This site asks a binder to cover a largely helical surface of leucine, isoleucine, valine and phenylalanine side chains while also accommodating the arginine, acidic residues and serines among them. Burying the oily groups generally helps, but burying a polar group without a partner has a cost. The target is a DUF4351 domain-containing protein from Oscillatoriaceae, and the binder is an antibody Fv.

Target sequence: MPFLSPMEELIQEEAREQGRQEGMVESLLQILQIRFGELPPEVLEAVHGIEEMDILNLLFREAIAIASLAEFQVFLTSVKTSVE

Starting design: VH: EVQLQESGPSLVKPSQTLSLTCSVTGDSSSSLSLSWIRKFPGNKLEYMGYILGPGDTEYHPSLKSRISITRDTSKNQHYLQLSSVTTEDTATYYCANYYSGYWGEGTLVTVSA VL: DIVLTQSPATLSVTPGDSVSLSCRASQSIYNILHWYQQKSHESPRLLIKYFNVLQSGIPSRFSGSGSGTDFTLSINSVETEDFGMYFCQQYASSPFTFGGGTKLEIK

Backbone model:
Amino acid sequence: MPFLSPMEELIQEEAREQGRQEGMVESLLQILQIRFGELPPEVLEAVHGIEEMDILNLLFREAIAIASLAEFQVFLTSVKTSVE
Amino acid sequence: EVQLQESGPSLVKPSQTLSLTCSVTGDSSSSLSLSWIRKFPGNKLEYMGYILGPGDTEYHPSLKSRISITRDTSKNQHYLQLSSVTTEDTATYYCANYYSGYWGEGTLVTVSA
Amino acid sequence: DIVLTQSPATLSVTPGDSVSLSCRASQSIYNILHWYQQKSHESPRLLIKYFNVLQSGIPSRFSGSGSGTDFTLSINSVETEDFGMYFCQQYASSPFTFGGGTKLEIK
């Protein structure tokens, strides 16, 4: 317990990173639901599929500023296309 | 239709504070989020910063110590303040709707002794 | 800061020619690239958002393409009103930055 092997430290760091990503996704969906109400399943699926923290941060910024869910979906599509 | 108009002094002395107003008319829901951009002599554009609907601001790092972007929602006005100006701050200043990317007409500010 | 490099600096064409303007980013900008036109004595006009989304009121002869770090604005059959400056702008990472511009001029 007082020391971890290099492999155990790597596994622990991966768990923390996954927790941050999952927390960001949940917070993003909460903001969108507060602003726009019930979200279409395709938006939910698209946001849940995003693992990159840089992309999630971009989506957060736009979720605050963007005028409509329709415009958010255009933004989301453009960002997802950039990684495909 | 949203219209944006910049106003303020056209001449400012070095070391003073440059203060500009952006007046917004038309659809006010999208006008809460607004950007300030300037164009230097020689056609170089610089994105100075923005304010979002909830009030959050983001500033260009090189300006962060001397820039302030604020708004008065009751007047549909946004404000830019840039302190400790030098002649290198001479530029045409624009406000632009953050969401739609529509820009005002711009106002030339000259910083000169 | 993300540097946007536009090329060429000047493009001389005859009305009716089709042209392509390049914008290259120093790192990925996730397709969050906008194209602006600025004619003499006018404010910049948004043509394209998100690398390829043509804005309302912009003629269909304008189009955007690219991915990652390499983006292109295309004008199919240049009209006389199209001459002026063209700027790309990244909107992915603060500070948001602009390219140096491409001047489209009559040959």
């Amino acid at each position: 317990m007082p020391f971890l092997s290099p492999m155990e430290e790597l596994i622990q760091e991966e768990a923390r990173e996954q927790g941050r990503q999952e927390g960001m996704v949940e917070s993003l969906l909460q903001i969108l639901q507060i602003r726009f109400g019930e979200l279409p399943p395709e938006v939910l699926e698209a946001v849940h599929g995003i693992e990159e923290m840089d992309i999630l941060n971009l989506l957060f910024r736009e979720a605050i500023a963007i005028a409509s869910l329709a415009e958010f979906q255009v933004f989301l599509t453009s960002v997802k296309t950039s990684v495909e | 239709e949203v219209q944006l108009q910049e106003s303020g002094p056209s001449l400012v002395k070095p070391s003073q504070t440059l203060s500009l107003t952006c007046s917004v008319t038309g659809d006010s829901s999208s006008s809460l989020s607004l950007s300030w951009i300037r164009k230097f002599p020689g056609n170089k554009l610089e994105y100075m910063g923005y304010i979002l609907g909830p009030g959050d601001t983001e500033y260009h790092p090189s300006l962060k110590s001397r820039i302030s972007i604020t708004r008065d929602t009751s007047k549909n006005q946004h404000y830019l303040q840039l302190s400790s100006v030098t002649t290198e701050d001479t530029a045409t200043y624009y406000c632009a709707n953050y969401y739609s990317g529509y820009w005002g007409e711009g106002t030339l500010v000259t910083v000169s002794a | 800061d993300i540097v946007l490099t536009q090329s060429p600096a000047t493009l001389s064409v005859t009305p009716g020619d089709s042209v392509s303007l390049s914008c290259r980013a120093s790192q990925s900008i996730y397709n969050i690239l906008h194209w602006y036109q600025q004619k003499s004595h006018e404010s910049p006009r948004l043509l394209i958002k998100y690398f390829n989304v043509l804005q309302s009121g912009i003629p269909s002869r304008f189009s955007g393409s690219g991915s990652g770090t390499d983006f292109t604005l295309s004008i199919n059959s240049v009209e006389t009103e199209d001459f002026g400056m063209y700027f790309c702008q990244q909107y992915a990472s603060s500070p948001f930055t602009f390219g140096g511009g491409t001047k489209l001029e009559i040959k």

All structures and outcomes here are computed predictions, and none comes from an experiment. Binder residues are marked heavy or light and are numbered sequentially along each chain. Each mutant is made from, and compared with, the working design, meaning the best one so far.

## Light 30 and 96

Q: What happens when light Tyr30 in CDR-L1 and light Phe96 in CDR-L3 both change to Trp?

A: The modelled interaction stays about the same, so the starting design is kept. At light 30, the larger ring trades target Ile55 for Asp54, Leu58 and Ser82. At light 96, either ring rests against target Arg61. The added aromatic surface brings no evident net gain.

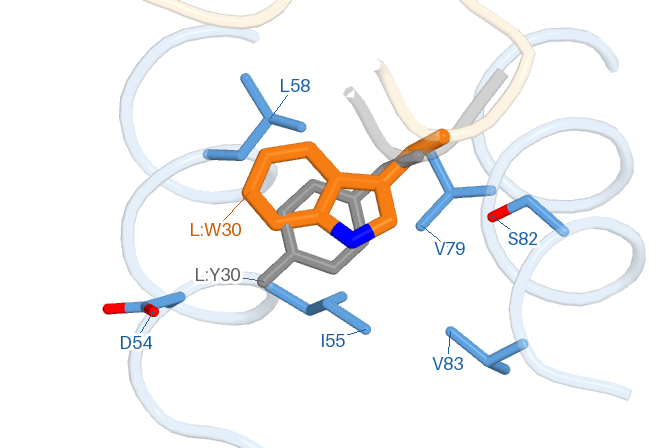
Light Tyr30 to Trp, with the old side chain in gray, the new one in orange, and target residues including Asp54, Ile55, Leu58 and Ser82 in blue. Only one of the repeated predictions is pictured each time, with dashes for its possible hydrogen bonds; the text goes by what most predictions agree on, which may be fewer bonds.

## Heavy 99

Q: How does heavy Tyr99 to His, in CDR-H3, fare?

A: It is computed to be favorable and enters the working design. Tyrosine lies against target Ile66, Ala67 and Glu71, whereas histidine keeps Ile66 and hydrogen bonds to Glu62. Heavy Leu52 also gains contact with target Ala65, and heavy Tyr98 packs against Glu62, though light Val53 leaves target Val74. The smaller polar ring may suit the carboxylate while letting its neighbors settle closer.

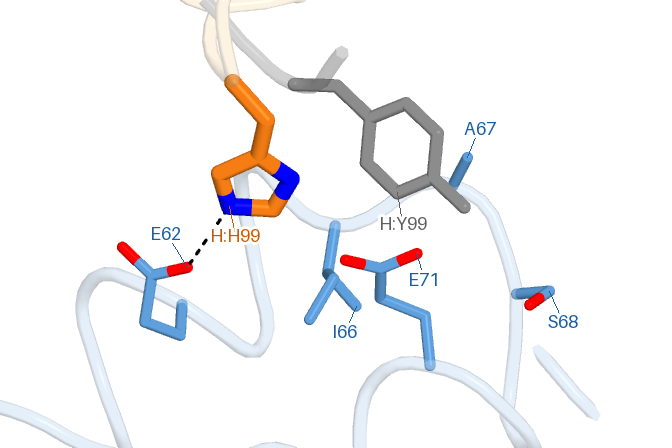
Heavy Tyr99 to His, with target Glu62, Ile66, Ala67 and Glu71.

## Light 49 and 96

Q: What follows from light Lys49 to Tyr, in the framework, together with light Phe96 to Glu?

A: The modelled interaction gets weaker, and neither mutation is kept. Light 49 exchanges a salt bridge to target Glu71 for a faint contact with Val74. Light Glu96 only grazes target Arg61, despite their opposite charges. Among other shifts, light Tyr50 loses its hydrogen bond to target Glu71. Either mutation could be responsible.

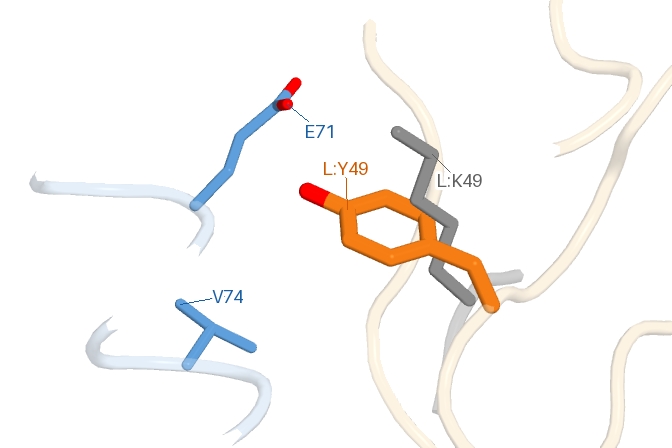
Light Lys49 to Tyr, with target Glu71 and Val74.

## Heavy 52 and 98

Q: What about heavy Leu52 to Asn, in CDR-H2, paired with heavy Tyr98 to Leu, in CDR-H3?

A: The pair is computed to be strongly unfavorable and is dropped. In the working design, heavy Leu52 covers target Ile64 and Ala65, and heavy Tyr98 hydrogen bonds to target Arg61 and Glu62. The mutant cannot be placed reliably, so its contacts are unknown. Losing both a nonpolar contact and a hydrogen-bonding ring is a plausible cause.

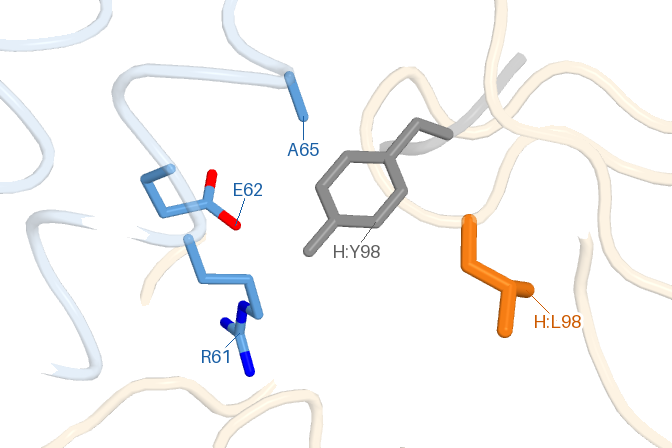
Heavy Tyr98 to Leu, with target Arg61, Glu62 and Ala65.

## Light 30 and 96 again

Q: How do light Tyr30 to His and light Phe96 to Leu perform together?

A: They weaken the modelled interaction, and the working design stands. Light Tyr30 now contacts target Ile55, Leu58 and Val83; histidine gives up Val83 and hydrogen bonds to Asp54. Light Leu96 hardly reaches target Arg61. Hydrogen bonds from light Tyr50 to target Glu71 and from the light Ala92 backbone to target Arg61 also disappear, so the new bond apparently fails to cover the losses.

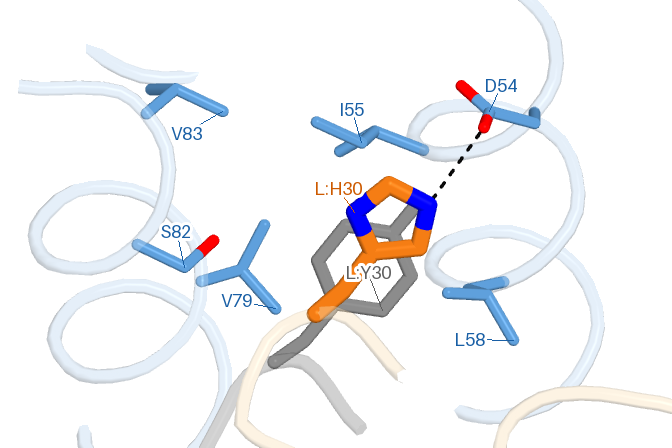
Light Tyr30 to His, with target Asp54, Ile55, Leu58 and Val83.

## The hydroxyl at light 30

Q: What does light Tyr30 to Phe do by itself?

A: The computed effect is about neutral, and tyrosine stays. Phenylalanine meets the same target residues, Ile55, Leu58 and Val83. This suggests that the ring does the work here and the hydroxyl adds little at this stage.

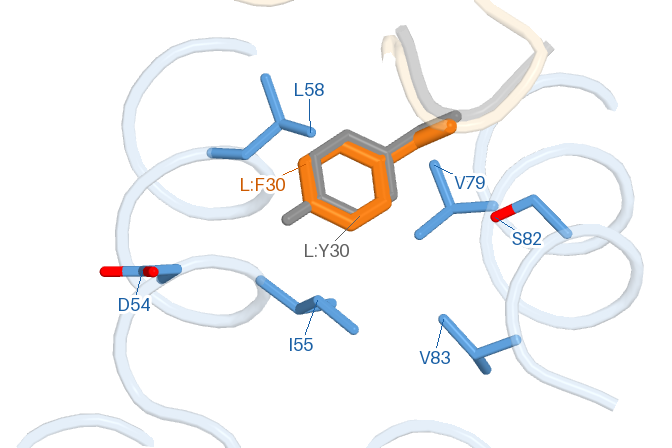
Light Tyr30 to Phe, with target Ile55, Leu58 and Val83.

## Heavy 99 and light 32

Q: What is the effect of heavy His99 to Trp combined with light Ile32 to Val, in CDR-L1?

A: The combination is computed to be unfavorable and is set aside. Tryptophan contacts target Ile66 and Ala67 and hydrogen bonds to Glu71 in place of Glu62. Meanwhile light Lys49 and Tyr50 lose their polar links to target Glu71. Valine keeps target Phe75 but lacks isoleucine's packing with Leu58 and Val79. This mutant alone cannot separate the two effects.

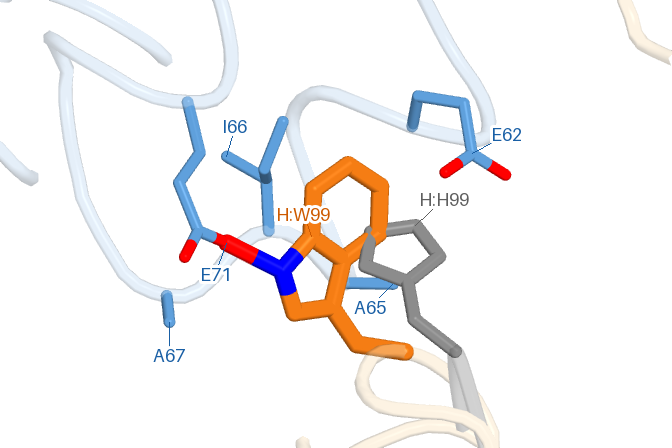
Heavy His99 to Trp, with target Glu62, Ile66, Ala67 and Glu71.

## The ring at light 30

Q: How does the design respond to light Tyr30 to Val?

A: The modelled interaction gets weaker, so tyrosine is retained. Where the ring lies across target Ile55, Leu58 and Val83, valine only skims Ile55, Leu58 and Ser82. It is nonpolar, but probably too short to cover this patch.

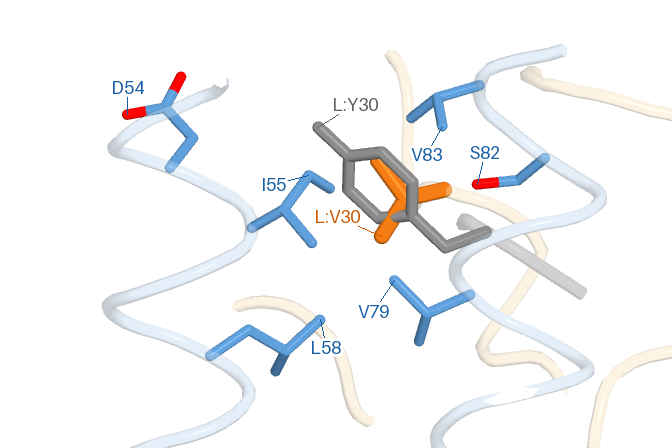
Light Tyr30 to Val, with target Ile55, Leu58, Ser82 and Val83.

## Light 31

Q: What comes of light Asn31 to Trp, in CDR-L1?

A: This mutation is computed to be highly unfavorable and is not kept. Asparagine touches target Ser82, while tryptophan spreads over Ile55, Phe75, Ser78, Val79 and Ser82 and hydrogen bonds to Ser78. However, heavy Tyr98 loses its hold on target Glu62, and light Tyr30 leaves target Leu58. The bulky ring may make its own contacts by displacing more valuable ones.

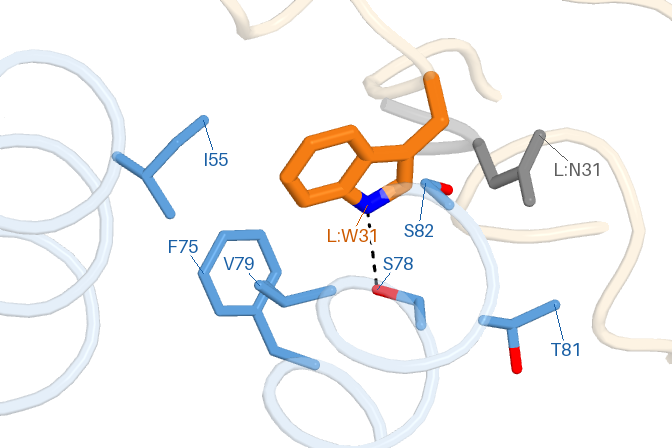
Light Asn31 to Trp, with target Ile55, Phe75, Ser78, Val79 and Ser82.

## Light 32

Q: What does light Ile32 to Val do alone?

A: The modelled interaction gets stronger, and valine joins the working design. It only brushes target Leu58, Phe75 and Val79, where isoleucine makes full contact. Yet light Asn31 gains a hydrogen bond to the backbone of target Ser78, and light Val53 regains target Val74. Trimming a carbon may let the neighbors seat better. The result also points to heavy Trp99 as the liability in the earlier pairing.

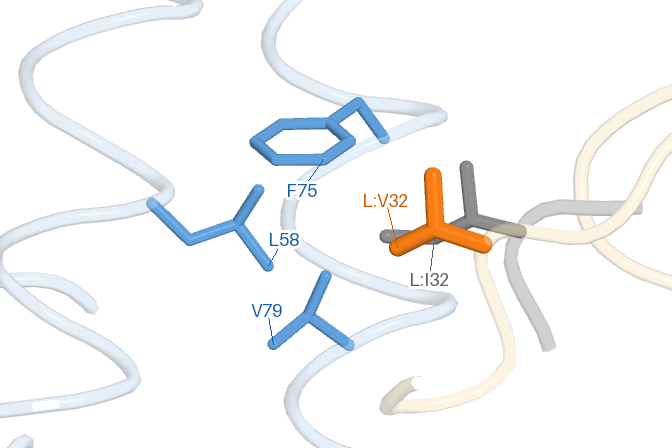
Light Ile32 to Val, with target Leu58, Phe75 and Val79.

## Light 51 and 91

Q: What about light Phe51 to Tyr, in CDR-L2, with light Tyr91 to Ser, in CDR-L3?

A: Together they are computed to be favorable, and both are carried forward. Light 51, previously without a stable contact, now meets target Ser78. Light 91 keeps its hydrogen bond to target Arg61, a backbone interaction that needs no ring. Heavy His99 switches its hydrogen bond from target Glu62 to the backbone of Ala65. The gain cannot be assigned to either mutation alone.

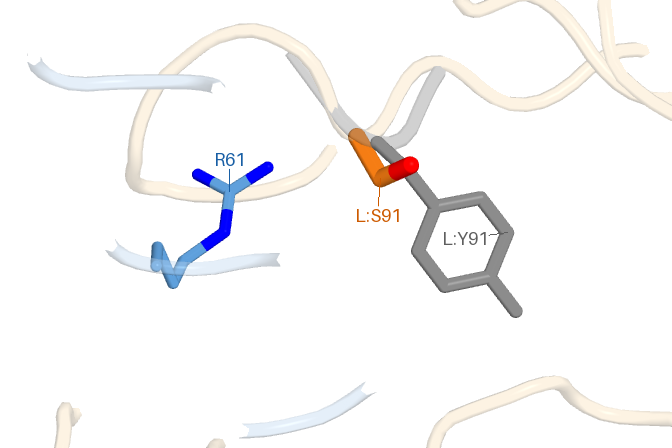
Light Tyr91 to Ser, with target Arg61.

## Light 31 again

Q: How does light Asn31 to Tyr fare?

A: The modelled interaction becomes much weaker, and asparagine stays. By now it fits against target Ser78 and Ser82 and hydrogen bonds to the Ser78 backbone. The mutant yields no trustworthy arrangement to inspect, but along with the tryptophan result it suggests that large rings do not suit this position.

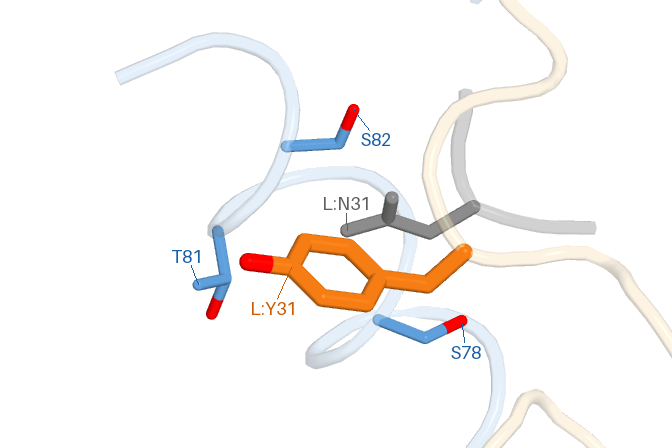
Light Asn31 to Tyr, with target Ser78, Thr81 and Ser82.

## Heavy 52

Q: What is the result of heavy Leu52 to Ile?

A: Predicted binding is essentially unchanged, and leucine is kept. Both isomers cover target Ile64 and Ala65, as expected of similar nonpolar side chains. Heavy Pro54 loses target Ile64, and heavy His99 loses its bond to the target Ala65 backbone, with no evident net cost.

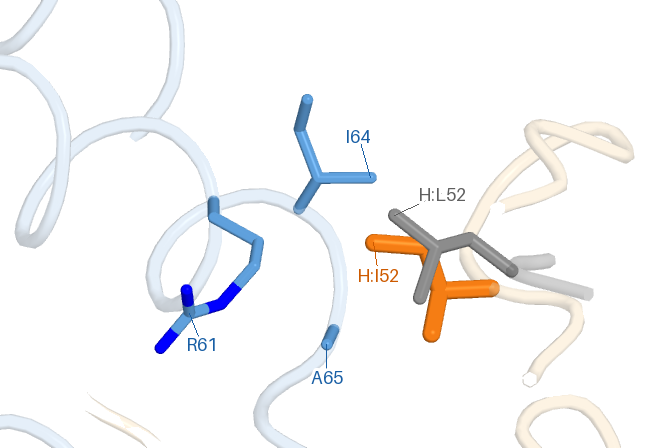
Heavy Leu52 to Ile, with target Arg61, Ile64 and Ala65.

## Heavy 33 and light 92

Q: What happens with heavy Ser33 to Tyr, in CDR-H1, plus light Ala92 to Gly, in CDR-L3?

A: The mutant is computed to be unfavorable and is discarded. Serine scarcely reaches target Ala65, while tyrosine contacts Ile64 and Ala65 and hydrogen bonds to the Ile64 backbone. Glycine keeps a slight touch on target Leu58 and loses that on Arg61. These contacts do not explain the decline.

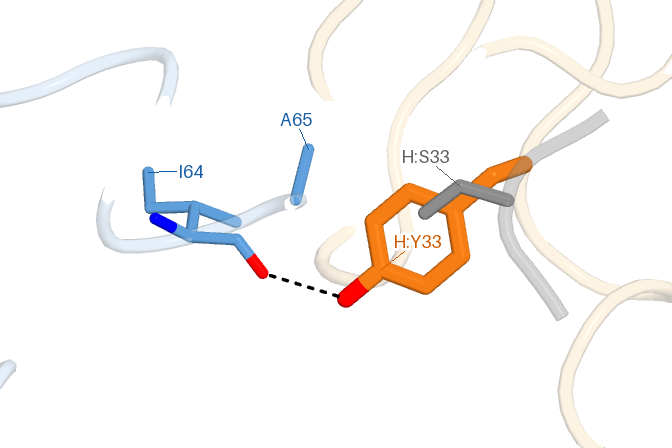
Heavy Ser33 to Tyr, with target Ile64 and Ala65.

## Light 55 and 92

Q: And if light Ala92 to Gly comes with light Gln55 to Glu, in CDR-L2?

A: The modelled interaction holds roughly level, and neither is adopted. Light 55 has no lasting target contact in either form, and glycine again just grazes target Leu58. Hydrogen bonds from heavy His99 to target Ala65 and from light Tyr30 to target Glu52 are lost. Glycine thus seems tolerable, which casts suspicion on heavy Tyr33 in the previous mutant.

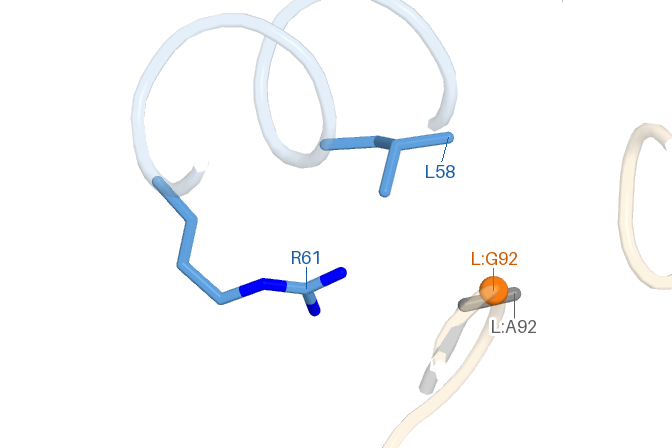
Light Ala92 to Gly, with target Leu58 and Arg61.

## Heavy 33

Q: What does heavy Ser33 to Phe do?

A: It weakens the modelled interaction, so serine remains. The ring makes fuller contact with target Ala65, but light Tyr50 loses target Val74. Both mutants with an aromatic at heavy 33 do worse, so bulk here may disturb how the Fv sits.

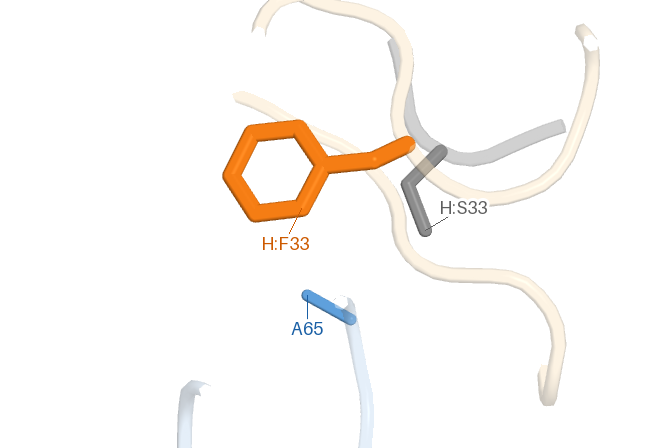
Heavy Ser33 to Phe, with target Ala65.

## What this target wants

The best design carries heavy Tyr99 to His, light Ile32 to Val, light Phe51 to Tyr and light Tyr91 to Ser. Its modelled interaction is much stronger than that of the starting design, and its interface is predicted with moderate confidence.

Final design: VH: EVQLQESGPSLVKPSQTLSLTCSVTGDSSSSLSLSWIRKFPGNKLEYMGYILGPGDTEYHPSLKSRISITRDTSKNQHYLQLSSVTTEDTATYYCANYHSGYWGEGTLVTVSA VL: DIVLTQSPATLSVTPGDSVSLSCRASQSIYNVLHWYQQKSHESPRLLIKYYNVLQSGIPSRFSGSGSGTDFTLSINSVETEDFGMYFCQQSASSPFTFGGGTKLEIK

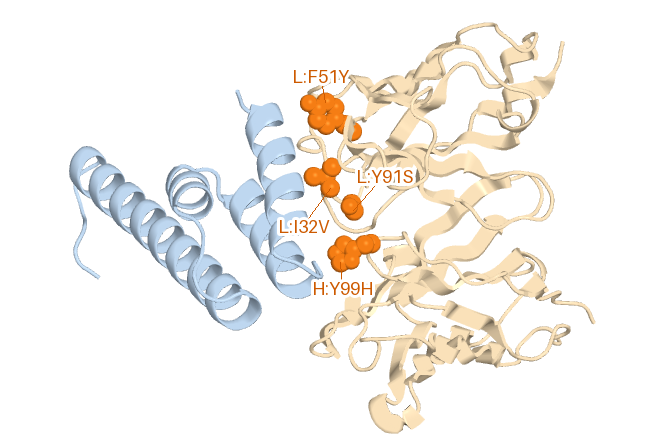
The whole final complex, with the target in pale blue, the binder in pale orange, and side chains that differ from the start as orange spheres.

On the heavy chain, the predictions favor hydrogen-bonding rings in CDR-H3: Tyr98 for target Arg61 and Glu62, and the compact His99 beside target Ala65 and Ile66. Leucine or isoleucine at heavy 52 covers target Ile64 and Ala65.

On the light chain, they favor a tyrosine or phenylalanine at 30 over target Ile55 and Leu58, the small polar Asn31 at target Ser78 and Ser82, and valine over isoleucine at 32. Light Tyr50, Tyr51 and Val53 line the target helix bearing Val74, Phe75 and Ser78, while light Phe96 and the backbone of light 91 hold target Arg61.

The predictions disfavor large rings at light 31 and heavy 33, and a short side chain at light 30. Mutants that remove the ring at heavy 98 or light 96 also do worse, though each carries a second mutation. Overall, they favor side chains that leave their neighbors well seated, even when a larger one would touch more of the target.